# Reading a Nanobody Interface on a Methionine Sulfoxide Reductase

The target is peptide-methionine (R)-S-oxide reductase from Actinomycetota, an enzyme that repairs oxidized methionine. The chain shown may be one domain of it.

Target sequence: MNTTTSGVYRCRACNADLFRSDAKFDSHCGWPSFYQPSDRDNVILREDRGLGTIRTEVLCGTCGSHLGHVFDDAPQTPTGDRYCINSVSLMLDGQD

The site combines several chemistries. Target Trp31, His66, His69 and Phe71 offer aromatic surface, and Leu51 adds a greasy patch. Asp48 and Glu57 carry negative charge, while Arg55 carries positive charge. Strand backbone around Arg49, Ile54 and Arg82 is open to hydrogen bonds.

The binder is a nanobody, numbered sequentially along its chain.

Starting binder sequence: EVQLVESGGGLVQPGGSLRLSCAASGRTSNIVAVGWFRQAPGQEREFVALIDFLRGTTDYSDSAKGRFTISRDNAKNTVYLQMNSLKPEDTGVYFCAAEAYTYTREVYWGQGTQVTVSS

Folding the sequences together gives this model.
Amino acid sequence: MNTTTSGVYRCRACNADLFRSDAKFDSHCGWPSFYQPSDRDNVILREDRGLGTIRTEVLCGTCGSHLGHVFDDAPQTPTGDRYCINSVSLMLDGQD
Amino acid sequence: EVQLVESGGGLVQPGGSLRLSCAASGRTSNIVAVGWFRQAPGQEREFVALIDFLRGTTDYSDSAKGRFTISRDNAKNTVYLQMNSLKPEDTGVYFCAAEAYTYTREVYWGQGTQVTVSS
Repeated sequence: MNTTTSGVYRCRACNADLFRSDAKFDSHCGWPSFYQPSDRDNVILREDRGLGTIRTEVLCGTCGSHLGHVFDDAPQTPTGDRYCINSVSLMLDGQD
Repeated sequence: EVQLVESGGGLVQPGGSLRLSCAASGRTSNIVAVGWFRQAPGQEREFVALIDFLRGTTDYSDSAKGRFTISRDNAKNTVYLQMNSLKPEDTGVYFCAAEAYTYTREVYWGQGTQVTVSS
């Protein structure tokens, strides 16, 4: 999903503030990508053991909804992180 | 929900090749990884190969490295396992499995396809 500048991405389930559009970047993974949340306390990170791999799952800190995963494979960004977030979990203020 | 159908199994002589297909249908846009597993009679199901869609990486068991290649055709929602230099110990039922997030994390399994390597 491509949006231009400024805006707040909120949890679709509970409307919590999660990500800002100025932290969004194109990672070519097919899902929206951010290098940081709006506030570290707005998300919960936990270990996620899938089919033969371990990932860090990202949950909404308010309601616990699954949002996506975070990877440390984006050194071109200010944090080096890639929050790969399912677009169906997010809602952009002023867009629906 | 996701449905997986494996195909491409059969009888092959040692040293031969087979290409397995895992065709996915249903809510395929939520699939994050696909793996191949195999089970010989009297044995536990064992990991063979994985393709991780989020990282864009592949991983293989020690027995598969150098002989098997997992790949994906995005347009067809199909994952392949190219198996070369087959040995009798590769005989078994091969299952594909998909990890997906629809509401929660779920793992879907195919019904399996038989691979038999014998002279």

In the starting model, binder Val32 and Leu54 meet the aromatic surface. Binder Asp52 and Glu99 form salt bridges with target Arg55, and binder Arg105 pairs with target Asp48. Binder Tyr101 reaches Asp48 and the two histidines.

Every structure here is a prediction, and each binding label is derived from how that predicted interface scores; nothing was measured. Each variant is compared with the template, the best design so far.

## A98D/Y101N

What happens when two CDR3 residues become small and polar? Binder Ala98 only grazes target Leu51. Binder Tyr101 does more, hydrogen-bonding to Asp48 and lying against His66 and His69.

The variant is inferior by the score, so the template stays. Neither new side chain is placed with confidence. Losing the aromatic ring at 101 is a likely contributor, but A98D also brings in a negative charge, and the two effects can't be separated.

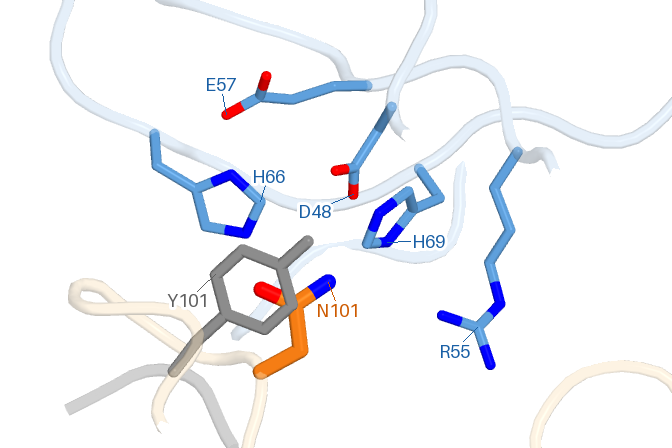
Close-up of Y101N, with the old side chain gray, the new one orange, and target Asp48, Arg55, Glu57, His66 and His69 blue. Here and below, any dashes link polar atoms that lie close in one sampled model; only those that persist from model to model count as bonds in the text.

## V32I/L54I

Can small changes in greasy side chains matter? Binder Val32 (CDR1) rests on target Trp31. Binder Leu54 (CDR2) touches Trp31, His69 and Phe71, and its backbone hydrogen-bonds to Arg82.

Predicted binding is stronger, and both mutations enter the template. Ile32 keeps Trp31 and adds contact with target Arg55. Ile54 gives up Trp31 but gains Arg55 and Cys84, with its backbone bond intact. The likely reason is a better fit of branched side chains to this surface, though the pair shares the credit.

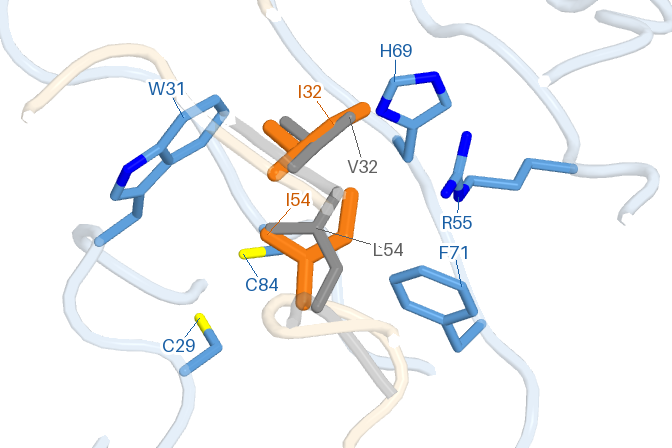
Close-up of V32I and L54I beside target Cys29, Trp31, Arg55, His69, Phe71 and Cys84.

## S29P/R105I

Could position 105 trade its charge for grease? Binder Arg105 forms a salt bridge with target Asp48, and its side chain hydrogen-bonds to the backbone of Arg49. Binder Ser29, in CDR1, lightly brushes Trp31.

This variant is expected to be a much weaker binder, and the template is unchanged. Neither replacement settles into a reliable position. Isoleucine can't pair with an acid, which probably hurts, although the proline at 29 may add its own cost.

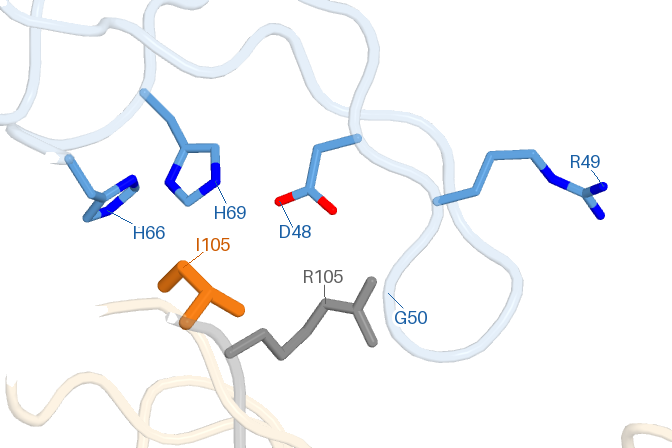
Close-up of R105I near target Asp48, Arg49, Gly50, His66 and His69.

## Y101W/T102V

Would a larger aromatic ring suit position 101? In the template, binder Tyr101 bonds to target Asp48 and packs against Asp48, His66 and His69. Its neighbor Thr102 makes only slight contact with His66.

By the score, the variant is superior, and both mutations are carried forward. Trp101 gives up the Asp48 hydrogen bond but covers Glu57, His66 and His69, while its backbone bonds to Asn86. Val102 lies lightly near His66, Asn86 and Val88. Broader aromatic contact plausibly outweighs the lost bond, but T102V can't be ruled out as a helper.

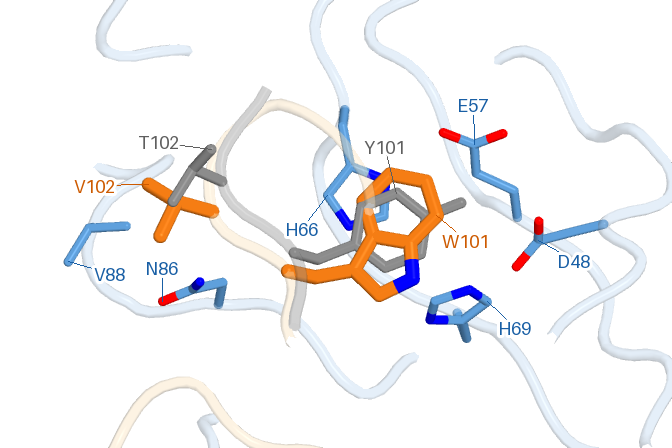
Close-up of Y101W and T102V with target Asp48, Glu57, His66, His69, Asn86 and Val88.

## I54M/E99D

Does it matter if a side chain keeps its character but changes its shape or length? Binder Ile54 sits on target His69, Phe71 and Cys84. Binder Glu99 (CDR3) has a salt bridge with Arg55, a hydrogen bond to the backbone of Leu51, and packing on Gly50 and Leu51, despite the like charge of Asp48 nearby.

Predicted binding is far weaker, so neither mutation is kept. Met54 regains Trp31 but loses His69. Asp99 keeps the salt bridge and Leu51 packing, yet loses Gly50 and the backbone bond. A shorter acid probably reaches less of the strand; how much I54M adds is unknown.

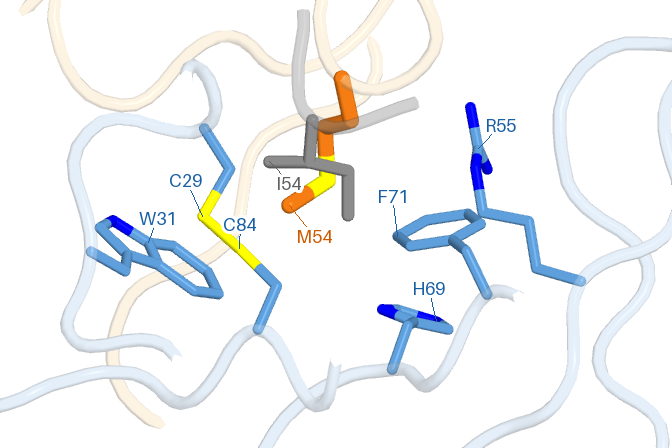
Close-up of I54M with target Cys29, Trp31, Arg55, His69, Phe71 and Cys84.

## I32V/W101Y

What if positions 32 and 101 return to their starting residues while the rest of the template stays? Binder Ile32 packs on target Trp31. Binder Trp101 covers Glu57, His66 and His69 and has a backbone bond to Asn86.

The result is inferior by the score, and the template holds. Val32 still meets Trp31. Tyr101 recovers its Asp48 bond and keeps both histidines, but loses Glu57 and Asn86. Contacts made by binder Arg55, Ala97 and Arg105 also thin out. Less hydrophobic and aromatic surface is a reasonable explanation for the pair.

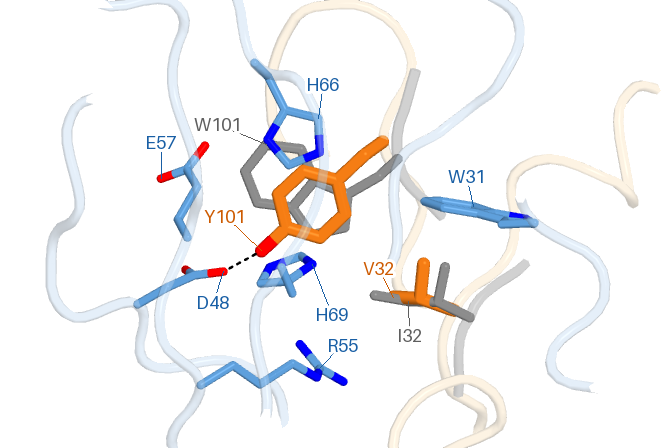
Close-up of W101Y and I32V with target Trp31, Asp48, Arg55, Glu57, His66 and His69.

## R55E/Y103V

Binder Arg55 sits near target Arg55, a like charge. Would an acid there do better? The binder arginine also hydrogen-bonds to Thr53 and to the backbone of Ile54, and packs on Phe71. Binder Tyr103 merely skims His66.

The variant is expected to be a far weaker binder, and the template stays put. Glu55 keeps only the Phe71 contact, and Val103 still skims His66. The lost hydrogen bonds probably matter more than relief from the like charge, with the caveat that Y103V came along.

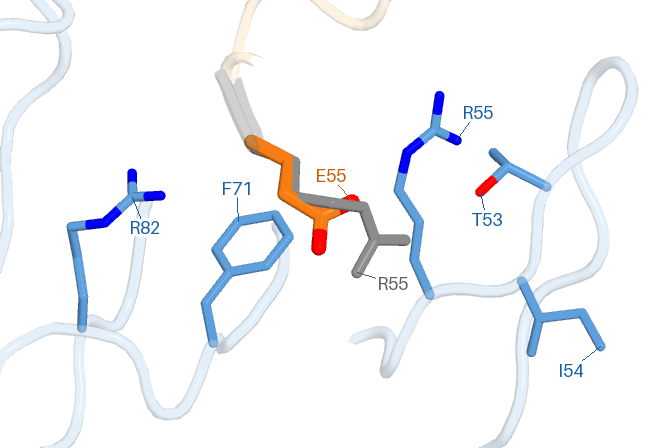
Close-up of R55E with target Thr53, Ile54, Arg55, Phe71 and Arg82.

## A97L/R105N

Is polarity enough at position 105, without charge? Binder Arg105 holds target Asp48 and the backbone of Arg49. Binder Ala97 packs on Leu51.

Predicted binding drops by a wide margin, and both mutations are set aside. Asn105 makes no lasting contact with the target. Leu97 stays on Leu51, but binder Phe37 loses its packing there and Glu99 its backbone bond. A neutral side chain can't replace the salt bridge, while the bulkier Leu97 may disturb its neighbors.

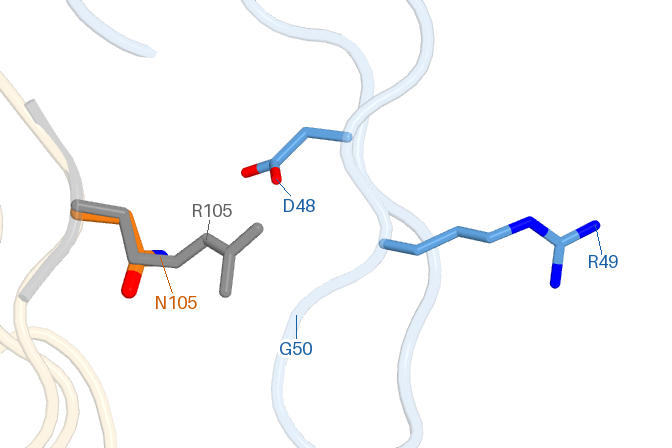
Close-up of R105N with target Asp48, Arg49 and Gly50.

## D52Y/I54P

How does CDR2 take an aromatic ring in place of an acid, and a proline two residues on? Binder Asp52 forms a salt bridge with target Arg55. Binder Ile54 packs on His69, Phe71 and Cys84, with its backbone bonded to Arg82.

By the score this is inferior by a large gap, and the template remains. Neither new residue has a dependable placement. Tyrosine lacks the negative charge that pairs with Arg55, and proline stiffens the backbone; either could be to blame.

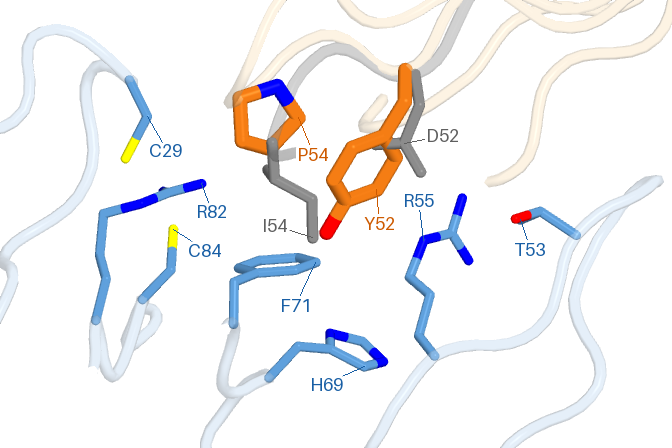
Close-up of I54P and D52Y, laid onto the earlier design's pose, with target Cys29, Thr53, Arg55, His69, Phe71, Arg82 and Cys84.

## R55I/W101Y

Could a greasy residue at 55 live on its Phe71 contact alone? Binder Arg55 has that contact plus hydrogen bonds to target Thr53 and the backbone of Ile54. Binder Trp101 again covers Glu57, His66 and His69.

The variant is expected to bind much more weakly, so the template is retained. Its new contacts can't be read with confidence. Isoleucine can't make side-chain hydrogen bonds, a probable part of the loss, while W101Y also featured in an earlier, milder setback.

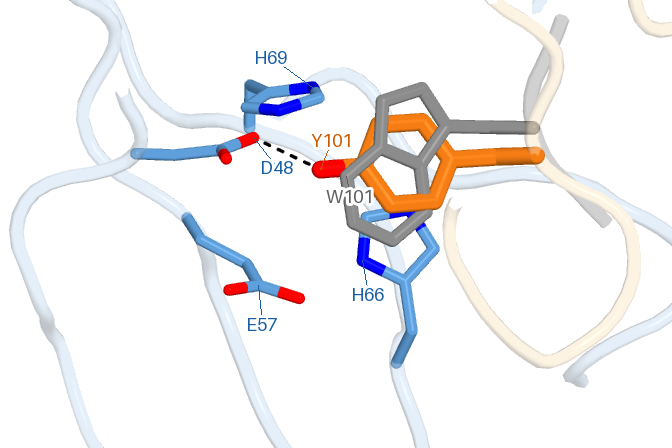
Close-up of W101Y with target Asp48, Glu57, His66 and His69.

## R105K/V107I

If charge matters at 105, will a different positive residue serve? Binder Arg105 bridges to target Asp48 and bonds to the backbone of Arg49. Binder Val107, at the end of CDR3, scarcely reaches Leu51.

Predicted binding is stronger, and both mutations join the template. Lys105 reproduces both of arginine's contacts, and Ile107 still has only a light touch on Leu51. Retained charge explains why the swap is tolerated; the listed contacts don't explain the gain.

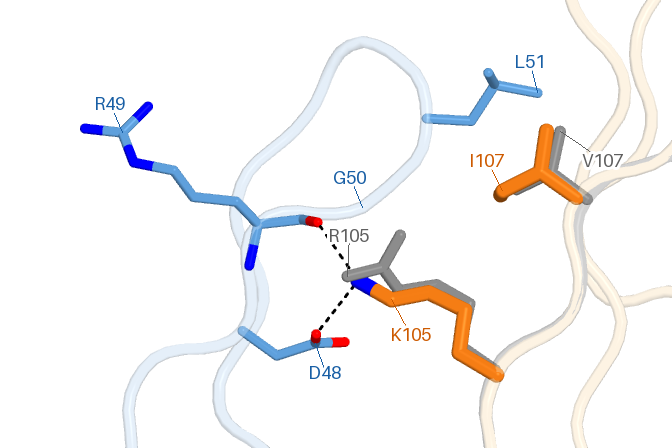
Close-up of R105K and V107I with target Asp48, Arg49, Gly50 and Leu51.

## R55Y/W101H

Can other ring-bearing residues fill positions 55 and 101? Binder Arg55 bonds to target Thr53 and the backbone of Ile54 and packs on Phe71. Binder Trp101 packs on Glu57, His66 and His69.

The score puts this variant far below the template, which doesn't change. Neither ring is confidently positioned. Tyrosine lacks arginine's charge, and histidine is smaller and more polar than tryptophan, so both swaps are plausible causes.

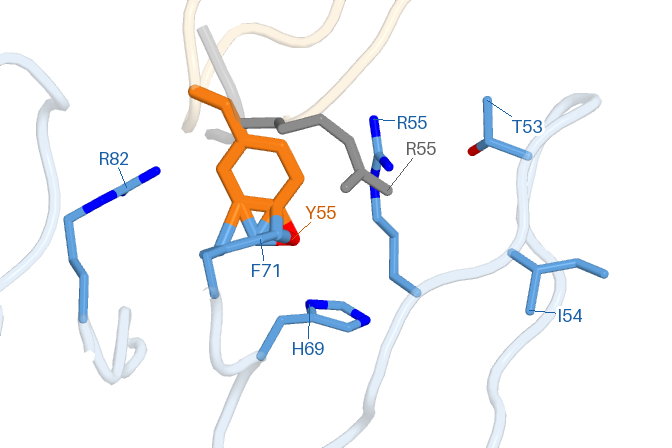
Close-up of R55Y with target Thr53, Ile54, Arg55, His69, Phe71 and Arg82.

## I32N/G35Y

What do a polar residue at 32 and a bulky one at 35 do to CDR1? Binder Ile32 packs on target Trp31, while Gly35 hardly meets Leu51.

Predicted binding is much weaker, and the template survives. The new contacts are uncertain. Asparagine is a poor greasy partner for Trp31, and tyrosine needs far more room than glycine; the trial doesn't divide the blame.

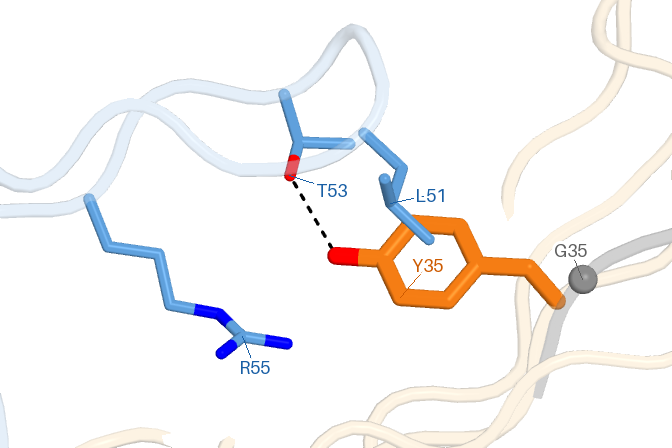
Close-up of G35Y with target Leu51, Thr53 and Arg55.

## G35R/F53K

Would positive charges fare differently here? Binder Gly35 lightly touches target Leu51, and binder Phe53 (CDR2) grazes Cys29.

The variant is expected to be a far weaker binder, and neither mutation is adopted. No trustworthy new contacts emerge. Arginine at 35 brings both bulk and charge, a likely problem in a tight spot, though F53K also removes an aromatic ring.

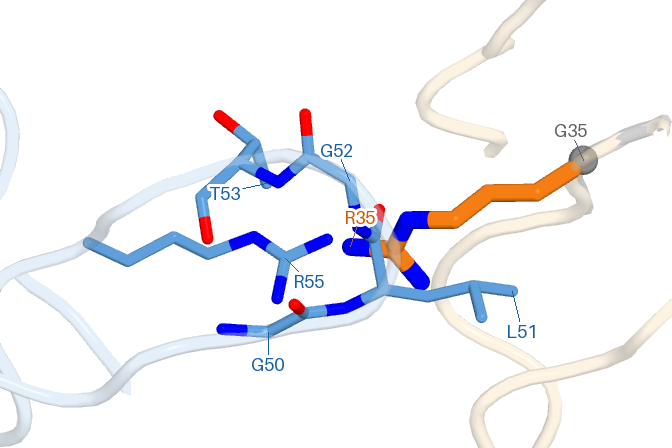
Close-up of G35R, laid onto the earlier design's pose, with target Gly50, Leu51, Gly52, Thr53 and Arg55.

## I32V/I54A

How much greasy side chain can be trimmed? Binder Ile32 packs on target Trp31; binder Ile54 packs on His69, Phe71 and Cys84 and keeps its backbone bond to Arg82.

Inferior by a large margin on the score, the variant leaves the template as it was. Val32 still packs on Trp31. Ala54 keeps Phe71 and the backbone bond but loses His69 and Cys84. Reduced hydrophobic contact is the natural inference, with both trims involved.

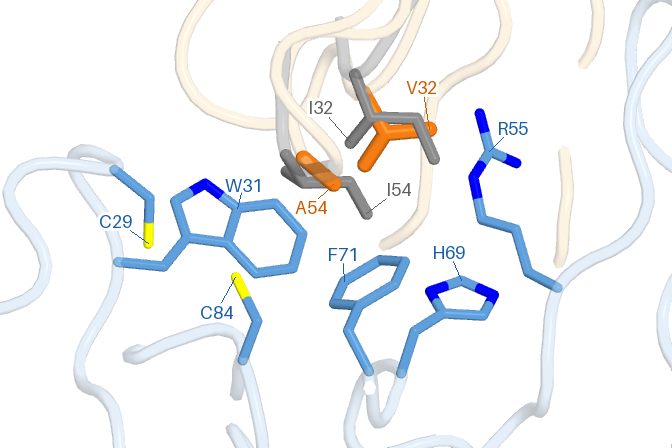
Close-up of I54A and I32V with target Cys29, Trp31, Arg55, His69, Phe71 and Cys84.

## V102N/K105T

Can two polar, uncharged residues work on this side of CDR3? Binder Lys105 bridges to target Asp48 and bonds to the backbone of Arg49. Binder Val102 lightly touches His66, Asn86, Val88 and Ser89.

Predicted binding falls steeply, and the template is kept. Neither residue's new contacts are clear. Threonine has no charge to offer Asp48, the likeliest loss, but V102N may contribute.

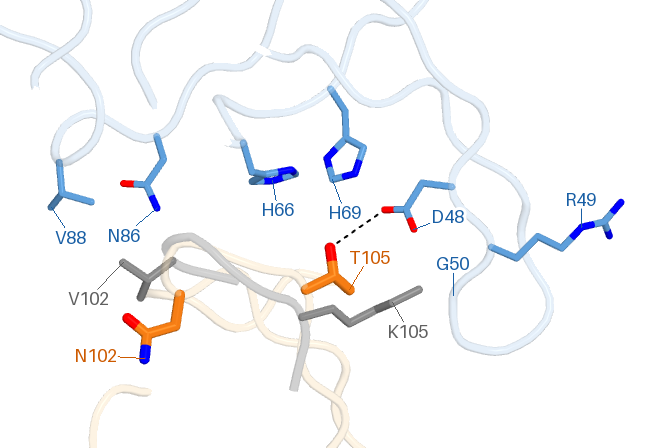
Close-up of K105T and V102N with target Asp48, Arg49, Gly50, His66, His69, Asn86 and Val88.

## G35V/E99T

Do a modest side chain at 35 and a neutral one at 99 pass? Binder Gly35 barely meets target Leu51. Binder Glu99 has its salt bridge with Arg55, its bond to the Leu51 backbone, and packing on Gly50 and Leu51.

This variant is expected to be a much weaker binder, so the template stands. The replacements have no secure placement. Threonine can't form the salt bridge, and valine is bulkier than glycine; either may matter.

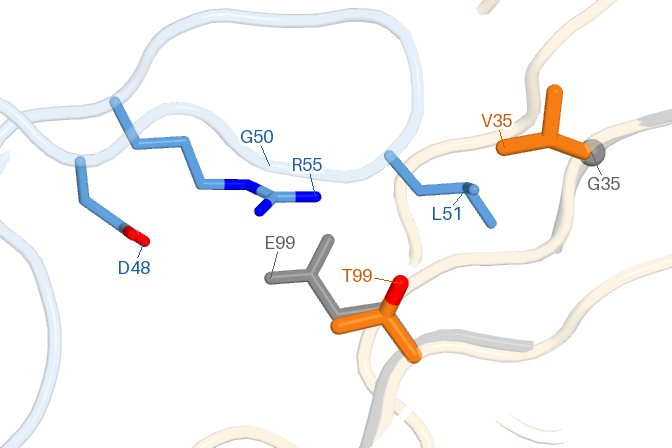
Close-up of E99T and G35V, laid onto the earlier design's pose, with target Asp48, Gly50, Leu51 and Arg55.

## What this target wants from a binder

The best design overall is the template after R105K/V107I. It carries V32I, L54I, Y101W, T102V, R105K and V107I, and is far superior to the start by the score.

Final binder sequence: EVQLVESGGGLVQPGGSLRLSCAASGRTSNIIAVGWFRQAPGQEREFVALIDFIRGTTDYSDSAKGRFTISRDNAKNTVYLQMNSLKPEDTGVYFCAAEAWVYTKEIYWGQGTQVTVSS

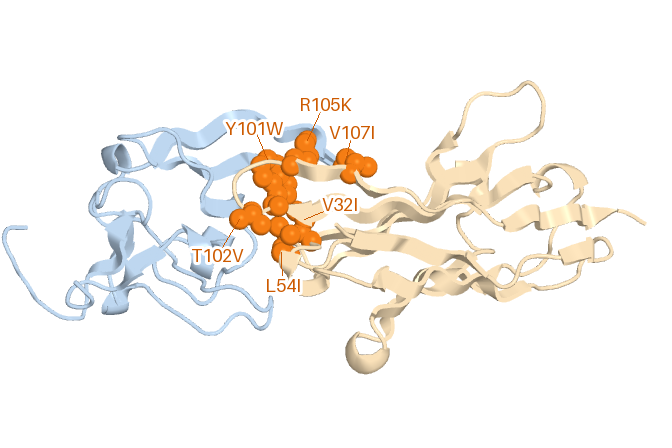
The whole final complex, with the target pale blue, the binder pale orange, and side chains that differ from the start shown as orange spheres.

The predictions favor isoleucine at binder positions 32 and 54, against the target's Trp31 and its His69, Phe71 and Cys84 surface. At 54, methionine, alanine and proline all came with large losses. At 101 they favor tryptophan over His66 and His69; tyrosine, histidine and asparagine all appear in weaker variants.

Charge needs matching. Position 105 calls for a positive residue facing target Asp48: arginine and lysine both serve, while isoleucine, asparagine and threonine accompany steep drops. Glutamate at 99 and aspartate at 52 pair with target Arg55, and at 99 even aspartate goes with a large loss. Arginine at 55 seems worth keeping despite the like charge nearby, since glutamate, isoleucine and tyrosine all fared badly.

Glycine at 35 is best left alone: tyrosine, arginine and valine there all coincide with large losses, although it touches the target little.

Each mutation was tried alongside another, so these lessons rest on recurring patterns, not isolated effects. Whether any of these designs binds in reality remains unknown.